A tryptophan on one strand of the target offers the broadest aromatic face in this site, which also holds a patch of nonpolar side chains and several loops carrying charged ones. The target is a DUF3558 domain-containing protein from Mycobacteroides franklinii, and the binder is a 126-residue nanobody.

Target sequence: MPAPHPPPDEHSDGTPFEPCTAFTAEELRGWGVDPSTVDDMSVEMHNLIRGCAWWQTNESWSLTINVLNASVERYLRPDKLLKLQEPVTVGGLSGAVNSSSGRQIHCDIVLPSRKAVVFFSVRVTSGREGALLVPDACNKAVDVATAVAGRLPQ

Starting nanobody: QVQLVESGGGLVQAGGSLRLSCAASGRLDDGANVGWFRQAPGKEREIVGAIFTLVLLTYYADSVRGRVTISRDYAQNTVYLQMNSLKPEDTAVYYCAAREFNLRSLSFEEKDIDYWGQGTQVTVSS

Backbone model:
Amino acid sequence: MPAPHPPPDEHSDGTPFEPCTAFTAEELRGWGVDPSTVDDMSVEMHNLIRGCAWWQTNESWSLTINVLNASVERYLRPDKLLKLQEPVTVGGLSGAVNSSSGRQIHCDIVLPSRKAVVFFSVRVTSGREGALLVPDACNKAVDVATAVAGRLPQ
Amino acid sequence: QVQLVESGGGLVQAGGSLRLSCAASGRLDDGANVGWFRQAPGKEREIVGAIFTLVLLTYYADSVRGRVTISRDYAQNTVYLQMNSLKPEDTAVYYCAAREFNLRSLSFEEKDIDYWGQGTQVTVSS
């Protein structure tokens, strides 16, 4: 039951992979998110980024999977906001691990798919008391990316 | 609470360059998306461009692509718009805009903006 989203355009058509329709409800539940919580995480104005997000039942954290036309190399360059920018190999794919220095805890696993990258982002909501089901953001992002890597067109 | 204050507007000859600054008071989250809009006389306000910070993507409208650059200085809490090769059609009031990262939407349309500047006039004479 994915949210409505615009079709790819020149900013996000580098891969046929579509995160909003790629997963079964069972897969999403297996990762710890509620399939009925889907949000359209596309940039609606110009479809610069396409993808969807799903939330843990109590909204303590989310999984976002996005596509944009870029290379993994872009995400290995130093950046003042990203505290961790390192190469990683996931499912035989050479990617990147990124996190920000902002107020919110998040971790991105960035994997290649043809002329695009796919982000596997886990974000933990700051300031939530009693968030007992909060994962380690990078461990969760790696787990999801590992499960999906073999499905990313090369 | 965040307030945005633009500066650097003025009169410039066609073909010239101008750099607008947008100082933020208070603490804008480092992950916030930032950008610029403009409104020409008799027209609706339109996006000039935006930085989608956490995915390291910068967008520019077709009407300005190749002639403008948006940047952000986190130490000075300031957003810049560098405009080159200015045309009379670029005459407008320019507004700085920011949207705190939204966990459910990445859009950067006028209705989504959390903080607006008051605007600075840019006039490009022929």
């Amino acid at each position: 039951m994915p949210a409505p989203h615009p079709p790819p355009d020149e900013h996000s058509d580098g891969t046929p992979f579509e995160p909003c329709t790629a997963f079964t409800a069972e897969e999403l539940r297996g990762w710890g998110v509620d399939p009925s919580t889907v949000d359209d995480m596309s940039v609606e104005m110009h479809n610069l980024i396409r993808g969807c997000a799903w939330w843990q039942t109590n909204e303590s954290w989310s999984l976002t999977i996005n596509v944009l036309n870029a290379s993994v190399e872009r995400y290995l360059r130093p950046d003042k906001l990203l505290k961790l920018q390192e190469p990683v190999t996931v499912g035989g794919l050479s990617g990147a691990v990124n996190s920000s220095s902002g107020r919110q805890i998040h971790c991105d696993i960035v994997l290649p798919s043809r002329k695009a990258v796919v982000f596997f982002s886990v974000r933990v909501t700051s300031g939530r008391e009693g968030a007992l089901l909060v994962p380690d953001a990078c461990n969760k992002a790696v787990d999801v990316a590992t499960a999906v890597a073999g499905r990313l067109p090369q | 609470q965040v307030q945005l204050v633009e500066s650097g507007g003025g009169l410039v000859q066609a073909g010239g360059s101008l750099r607008l600054s947008c100082a933020a008071s208070g603490r804008l989250d480092d992950g916030a998306n930032v950008g610029w809009f403009r409104q020409a006389p008799g027209k609706e306000r339109e996006i000039v461009g935006a930085i989608f910070t956490l995915v390291l993507l910068t967008y520019y409208a077709d009407s300005v692509r190749g002639r403008v650059t948006i940047s952000r200085d986190y130490a000075q809490n300031t957003v810049y718009l560098q405009m080159n090769s200015l045309k009379p059609e670029d005459t407008a009031v320019y507004y700085c805009a920011a949207r705190e990262f939204n966990l459910r939407s990445l859009s950067f349309e006028e209705k989504d903006i959390d903080y607006w500047g008051q605007g600075t006039q840019v006039t490009v004479s022929s």

Every structure and outcome here comes from computation, and none is measured. Numbering runs sequentially along each chain and follows no antibody scheme.

At the start, the binder's CDR2 lies across target Leu48, Ile49, Leu68, Tyr75 and Phe119, while CDR3 reaches target Trp55, Asp39, Glu59 and Arg123. Each design makes one replacement in the incumbent, the best design so far.

## Design 1: leucine 57 to aspartate

Binder Leu57, in CDR2, rests against target Leu48, Ile49 and Leu68. When aspartate is introduced here, predicted binding is greatly weakened. The variant cannot be placed reliably on the target, probably because a carboxylate is costly to bury among aliphatic side chains. The starting design remains the incumbent.

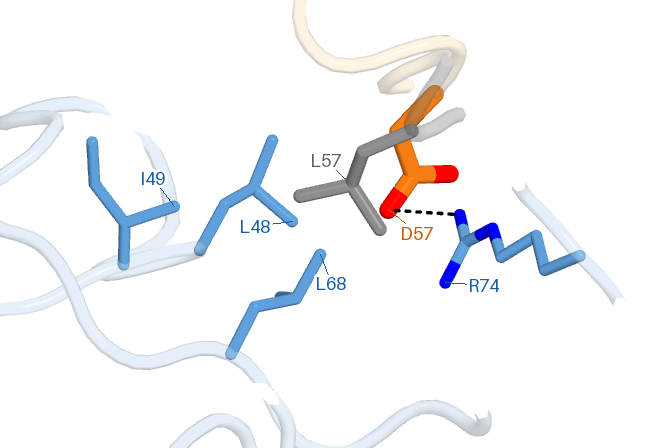
Leucine 57 to aspartate, with the old side chain in gray, the new one in orange, and target Leu48, Ile49, Leu68 and Arg74 in blue. Dashes in these pictures mark polar contacts in a single prediction; the description keeps to bonds found in a majority of the models.

## Design 2: tyrosine 59 to lysine

Binder Tyr59, also in CDR2, lies against target His46 and Leu48 and hydrogen-bonds to the histidine. Introducing lysine is predicted to lower binding sharply. No dependable bound structure emerges. A flexible, charged chain is likely a poor substitute for a flat ring with a well-placed hydroxyl.

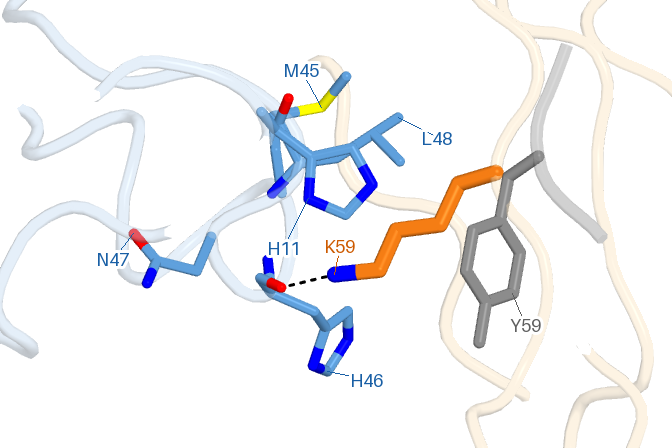
Tyrosine 59 to lysine, beside target Met45, His46, Asn47 and Leu48.

## Design 3: tyrosine 59 to arginine

The same tyrosine, partner to target His46 and Leu48, now becomes arginine. Carrying this replacement, the binder forms a modelled interaction far weaker than the incumbent's. Arg59 touches target Met45 and Leu48 but no longer engages His46. Elsewhere, binder Leu56 leaves target Arg74, and binder Val55 takes over from Leu106 against target Ile49. A planar guanidinium group apparently cannot do the phenol's job.

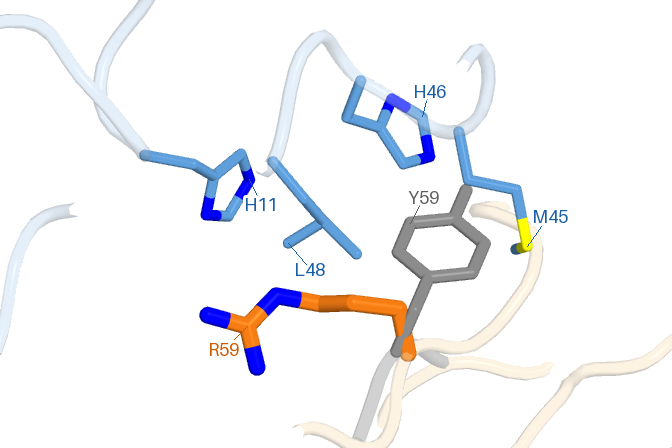
Tyrosine 59 to arginine, with target His11, Met45, His46 and Leu48.

## Design 4: arginine 104 to proline

Binder Arg104, in CDR3, leans on target Trp55 and Asp39 and forms salt bridges with Asp39 and Glu59. The proline variant gives a loss of predicted affinity. Pro104 touches target Trp55 and Ser62, but the salt bridges are gone. The binder shifts, giving up contacts with target Val43, Met45 and Ile49. The missing charge is a likely cause, and proline's constraint on the backbone may add to it.

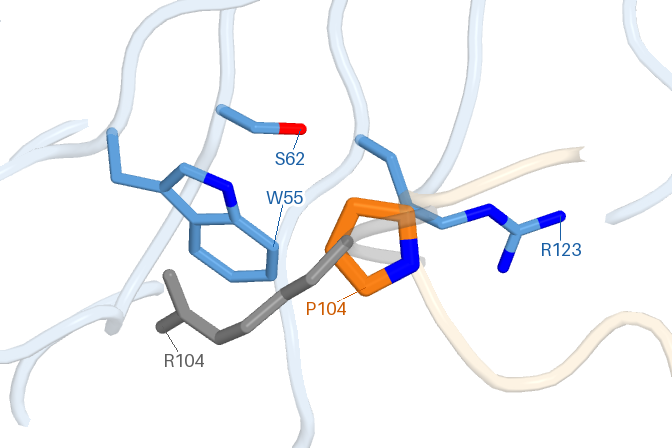
Arginine 104 to proline near target Trp55, Ser62 and Arg123, with the old binder laid onto the new pose.

## Design 5: leucine 103 to serine

Binder Leu103, in CDR3, contacts target Trp55 and Arg123. Should it become serine, recognition of the target is expected to improve. Ser103 keeps the tryptophan contact and drops the one with arginine, so the contacts alone do not explain the gain. A small polar residue may simply sit more easily beside the charged target Arg123. This design becomes the incumbent.

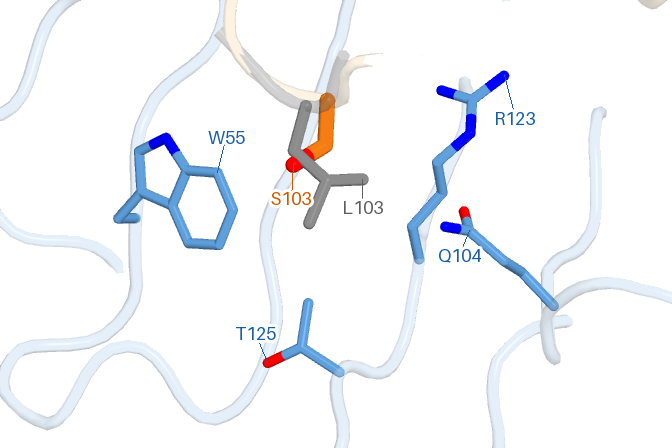
Leucine 103 to serine, among target Trp55, Gln104, Arg123 and Thr125.

## Design 6: phenylalanine 108 to valine

Binder Phe108, in CDR3, only grazes target Met45. When valine is introduced into the incumbent, computed binding is weakened. Val108 brushes target Glu44 and His46, and the binder moves. It gains hydrogen bonds to target Glu44 and Arg123, but its Ile47 and Phe52 separate from target Met45 and Val43, respectively. The ring may support the shape of CDR3, which would make it matter despite so little direct contact.

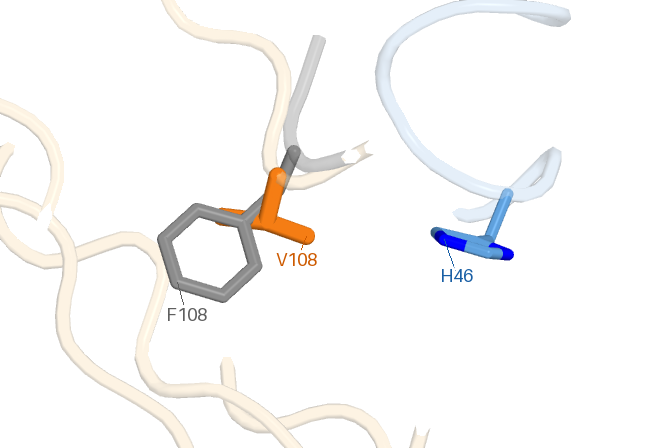
Phenylalanine 108 to valine near target His46, with the old binder superposed on the new pose.

## Design 7: phenylalanine 52 to proline

In the incumbent, Phe52 of CDR2 covers target Val43 and Met45. Introducing proline is expected to lower binding severely. The prediction settles on no trustworthy arrangement. Proline removes both a broad nonpolar face and a backbone amide hydrogen, so lost packing and a distorted CDR2 are both plausible causes.

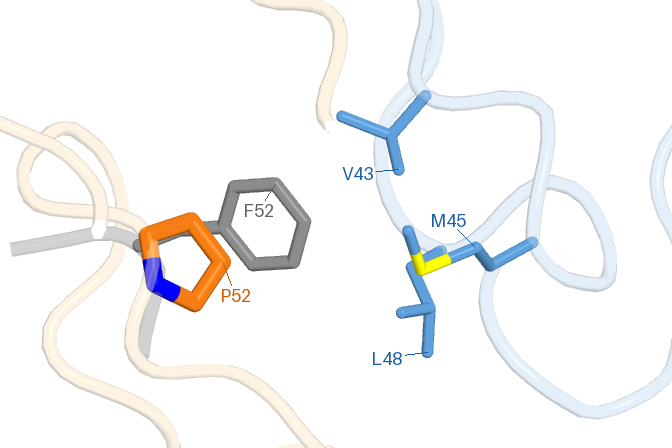
Phenylalanine 52 to proline, with the variant laid onto the earlier design's pose beside target Val43, Met45 and Leu48.

## Design 8: tyrosine 59 to valine

Binder Tyr59 now touches target Met45 as well as His46 and Leu48, and retains its hydrogen bond to His46. Carrying valine, the binder forms a predicted interaction much weaker than the incumbent's. Val59 reaches only target Leu48, and the binder slips, losing contacts with target Val43, Met45 and Ile49. Nonpolar character alone seems insufficient without the tyrosine's reach and hydrogen bond.

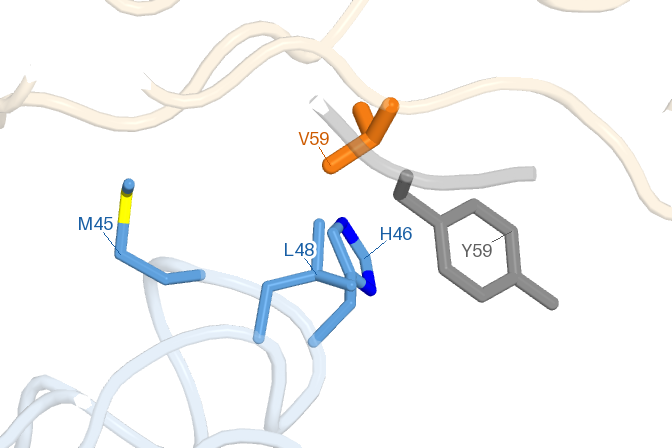
Tyrosine 59 to valine, facing target Met45, His46 and Leu48.

## Design 9: asparagine 102 to methionine

Binder Asn102, in CDR3, makes only glancing contact with target Met41. The methionine variant shows a loss of predicted affinity. Met102 meets target Thr125 in a shifted complex that adds contacts with target His106 and Arg123. Meanwhile binder Ile47, Phe52 and Leu57 part from target Met45, Val43 and Ile49, respectively. The new contacts apparently do not repay the nonpolar packing given up.

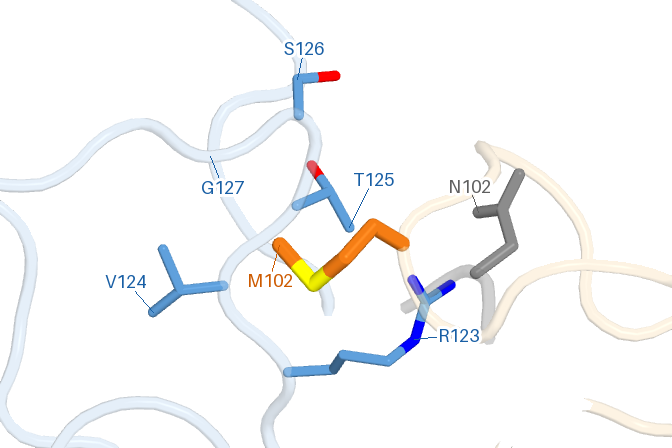
Asparagine 102 to methionine along target Arg123 through Gly127, with the old binder laid onto the new pose.

## Design 10: tyrosine 59 to arginine, with Ser103

Arginine again replaces the tyrosine that sits against target Met45, His46 and Leu48, this time in a binder carrying Ser103. Should this replacement be made, recognition is predicted to deteriorate greatly. No reliable placement is found. The change in CDR3 does not appear to ease the dependence on this CDR2 tyrosine.

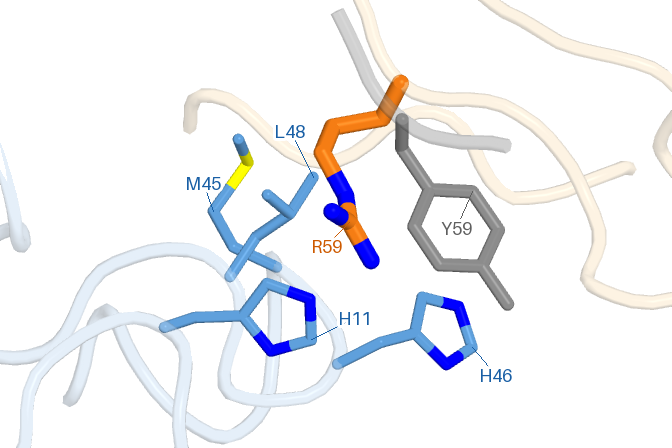
Tyrosine 59 to arginine, shown with target His11, Met45, His46 and Leu48.

## Design 11: asparagine 102 to tryptophan

Binder Asn102, with its faint contact to target Met41, now becomes a large aromatic residue. When tryptophan is introduced, modelled binding is weakened. Like methionine, Trp102 finds target Thr125 while the binder moves and sheds the same contacts with target Val43, Met45 and Ile49. Gains at target His46, Leu81 and His106 do not compensate. Both replacements suggest that bulk here pushes the binder into a less favorable position.

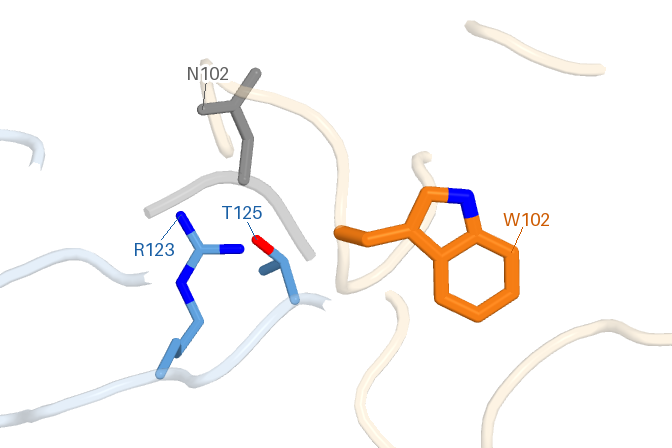
Asparagine 102 to tryptophan near target Arg123 and Thr125, with the old binder superposed on the new pose.

## Design 12: arginine 104 to isoleucine

Binder Arg104 still lies against target Trp55 and pairs with target Asp39 and Glu59. Introducing isoleucine is predicted to lower binding. Ile104 keeps the tryptophan contact but cannot form salt bridges. Binder Ser103 also leaves target Trp55, and binder Phe101 leaves target Gln104. Since isoleucine lacks proline's backbone constraint, the lost charge pairing is the simplest explanation for both results.

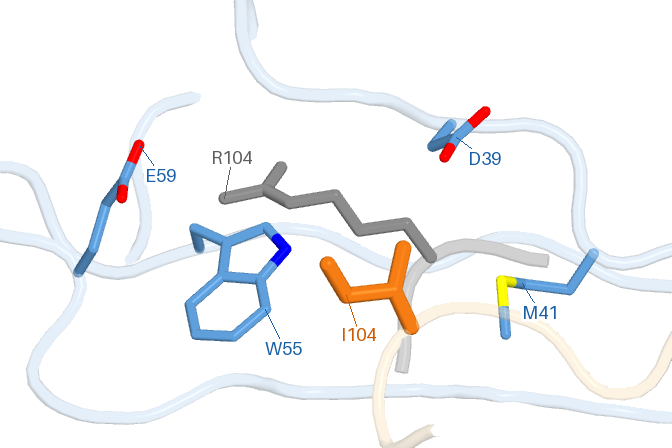
Arginine 104 to isoleucine, among target Asp39, Met41, Trp55 and Glu59.

## Design 13: tyrosine 59 to aspartate

An acid now replaces binder Tyr59 at target Met45, His46 and Leu48. Carrying aspartate, the binder forms a computed interaction far weaker than the incumbent's. In a shifted complex, Asp59 touches target Met45 and Leu48, and binder Arg65 supplies a hydrogen bond to target His46 instead. That this bond brings no rescue suggests the ring and its geometry matter too.

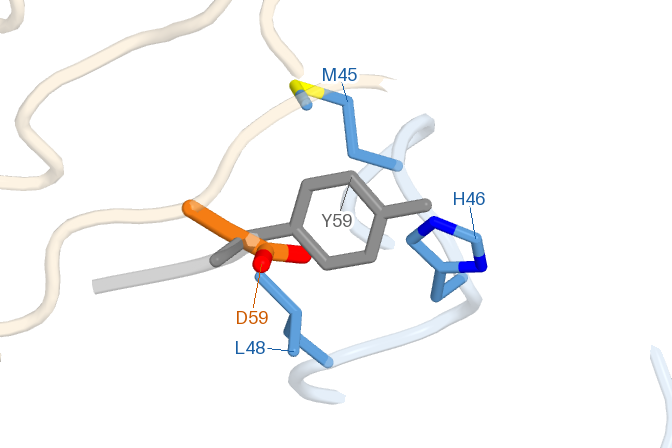
Tyrosine 59 to aspartate, beside target Met45, His46 and Leu48.

## Design 14: glycine 31 to aspartate

Binder Gly31, in CDR1, has no consistent contact with the target. The aspartate variant is about at parity with the incumbent in predicted affinity. Asp31 just skims target Ser100 and Arg103, probably staying too exposed to water to gain much from the nearby positive charge. The replacement is not carried forward.

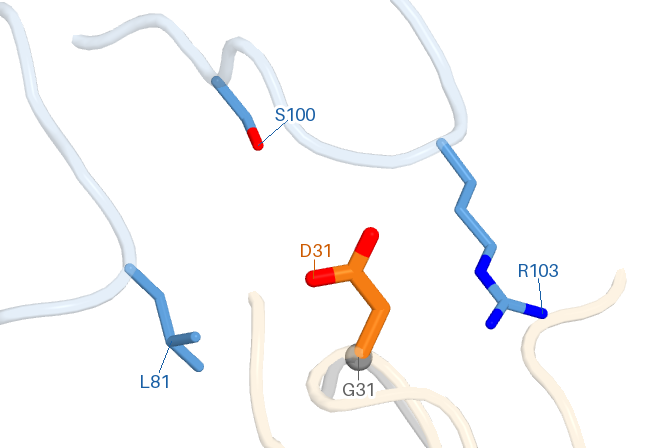
Glycine 31 to aspartate, near target Leu81, Ser100 and Arg103.

## Design 15: valine 55 to phenylalanine

Binder Val55, in CDR2, touches target Phe119 and makes a backbone hydrogen bond to target Tyr75. Should it become phenylalanine, recognition is predicted to improve. Phe55 keeps both interactions and extends to target Ile49, Asn66 and Leu68. Binder Thr53 and Leu54 gain contacts with target Leu81 and His106, while binder Phe101 and Leu106 lose theirs with target Gln104 and Ile49. The ring likely fills a largely nonpolar hollow that valine leaves partly empty. This design, carrying Ser103 and Phe55, becomes the incumbent.

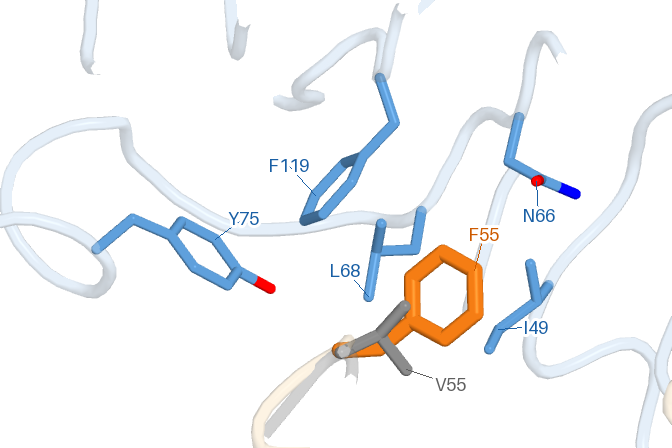
Valine 55 to phenylalanine, with target Ile49, Asn66, Leu68, Tyr75 and Phe119.

## Design 16: aspartate 29 to phenylalanine

Binder Asp29, in CDR1, sits against target Gly102 and Arg103, forming a salt bridge with the arginine and a hydrogen bond to its backbone. When phenylalanine is introduced, predicted binding is essentially unchanged. Phe29 finds no lasting partner, and binder Leu54 leaves target His106. The aspartate's polar bonds may be worth little more than the interactions with water they displace. The incumbent keeps Asp29.

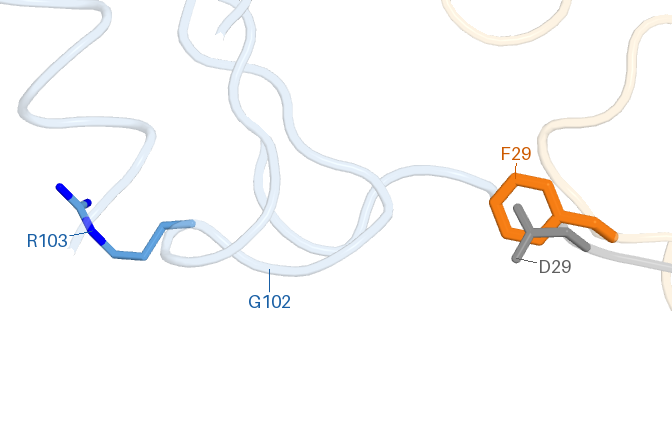
Aspartate 29 to phenylalanine, beside target Gly102 and Arg103.

## Design 17: threonine 53 to serine

Binder Thr53, in CDR2, rests on target Leu81. Introducing serine is predicted to raise binding. Ser53 hardly reaches that leucine, and the new contacts appear in CDR3: binder Phe101 touches target Gln104, binder Ser103 hydrogen-bonds to it, and binder Leu106 returns to target Ile49. Binder Leu54 loses target His106, and binder Leu56 loses a backbone hydrogen bond to target Arg74. Removing a methyl group may let the loops settle better, though the local contacts do not show why. This design becomes the incumbent.

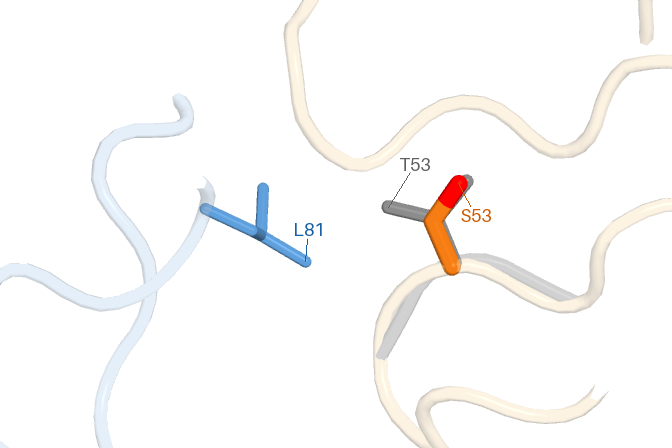
Threonine 53 to serine, next to target Leu81.

## Design 18: arginine 104 to alanine

Binder Arg104, which spans target Asp39, Trp55 and Glu59, has its side chain cut back to a methyl group. Carrying alanine, the binder forms a predicted interaction weaker than the incumbent's. Ala104 touches only target Asp39, although binder Leu56 regains its backbone hydrogen bond to target Arg74. As with proline and isoleucine, the absent salt bridges are the likely cost, and Arg104 stays.

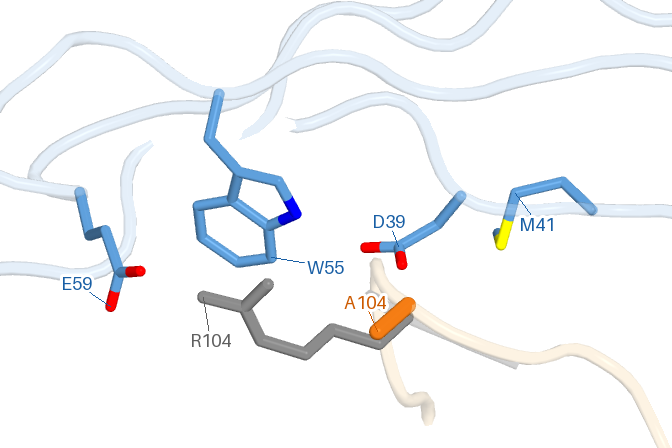
Arginine 104 to alanine, among target Asp39, Met41, Trp55 and Glu59.

## The resulting nanobody

Design 17 is the best overall, combining threonine 53 to serine, valine 55 to phenylalanine and leucine 103 to serine. Its predicted binding is far better than that of the starting design, and its interface is modelled with confidence.

Final sequence: QVQLVESGGGLVQAGGSLRLSCAASGRLDDGANVGWFRQAPGKEREIVGAIFSLFLLTYYADSVRGRVTISRDYAQNTVYLQMNSLKPEDTAVYYCAAREFNSRSLSFEEKDIDYWGQGTQVTVSS

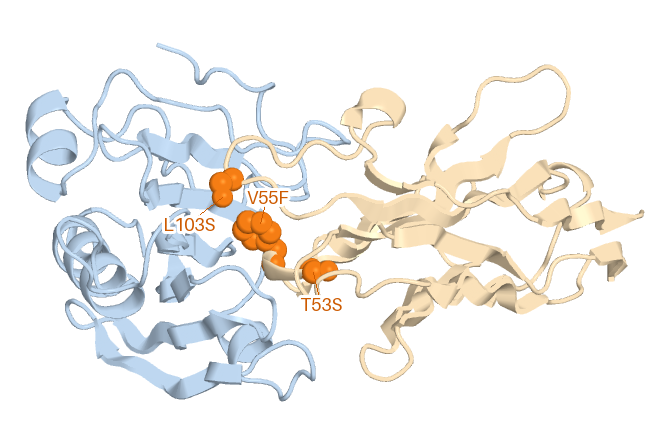
The whole final complex, with the target in pale blue, the binder in pale orange and the side chains that differ from the start as orange spheres.

## What this target wants

The predictions favor a nonpolar, largely aromatic CDR2. Binder Phe52 covers target Val43, Met45 and Ile49, binder Leu57 meets target Ile49 and Leu68, and phenylalanine at binder position 55 reaches more of that surface than valine does. Binder position 59 favors tyrosine, which combines ring packing with a hydrogen bond to target His46. In CDR3, the favored residue at 104 is arginine, lying against target Trp55 and pairing with target Asp39 and Glu59. Beside these anchors smaller side chains do better, with serine preferred at binder positions 53 and 103.

The predictions weigh most heavily against aspartate at binder position 57, proline at 52, and charged or short side chains at 59. They also disfavor removing the charge at 104, adding bulk at 102 and shrinking the ring at 108 to valine, although the original residues at the last two scarcely meet the target. The replacements tried at CDR1 positions 29 and 31 make little difference. Overall, the predictions favor keeping the binder seated on target Val43, Met45 and Ile49 over trading that packing for new contacts elsewhere.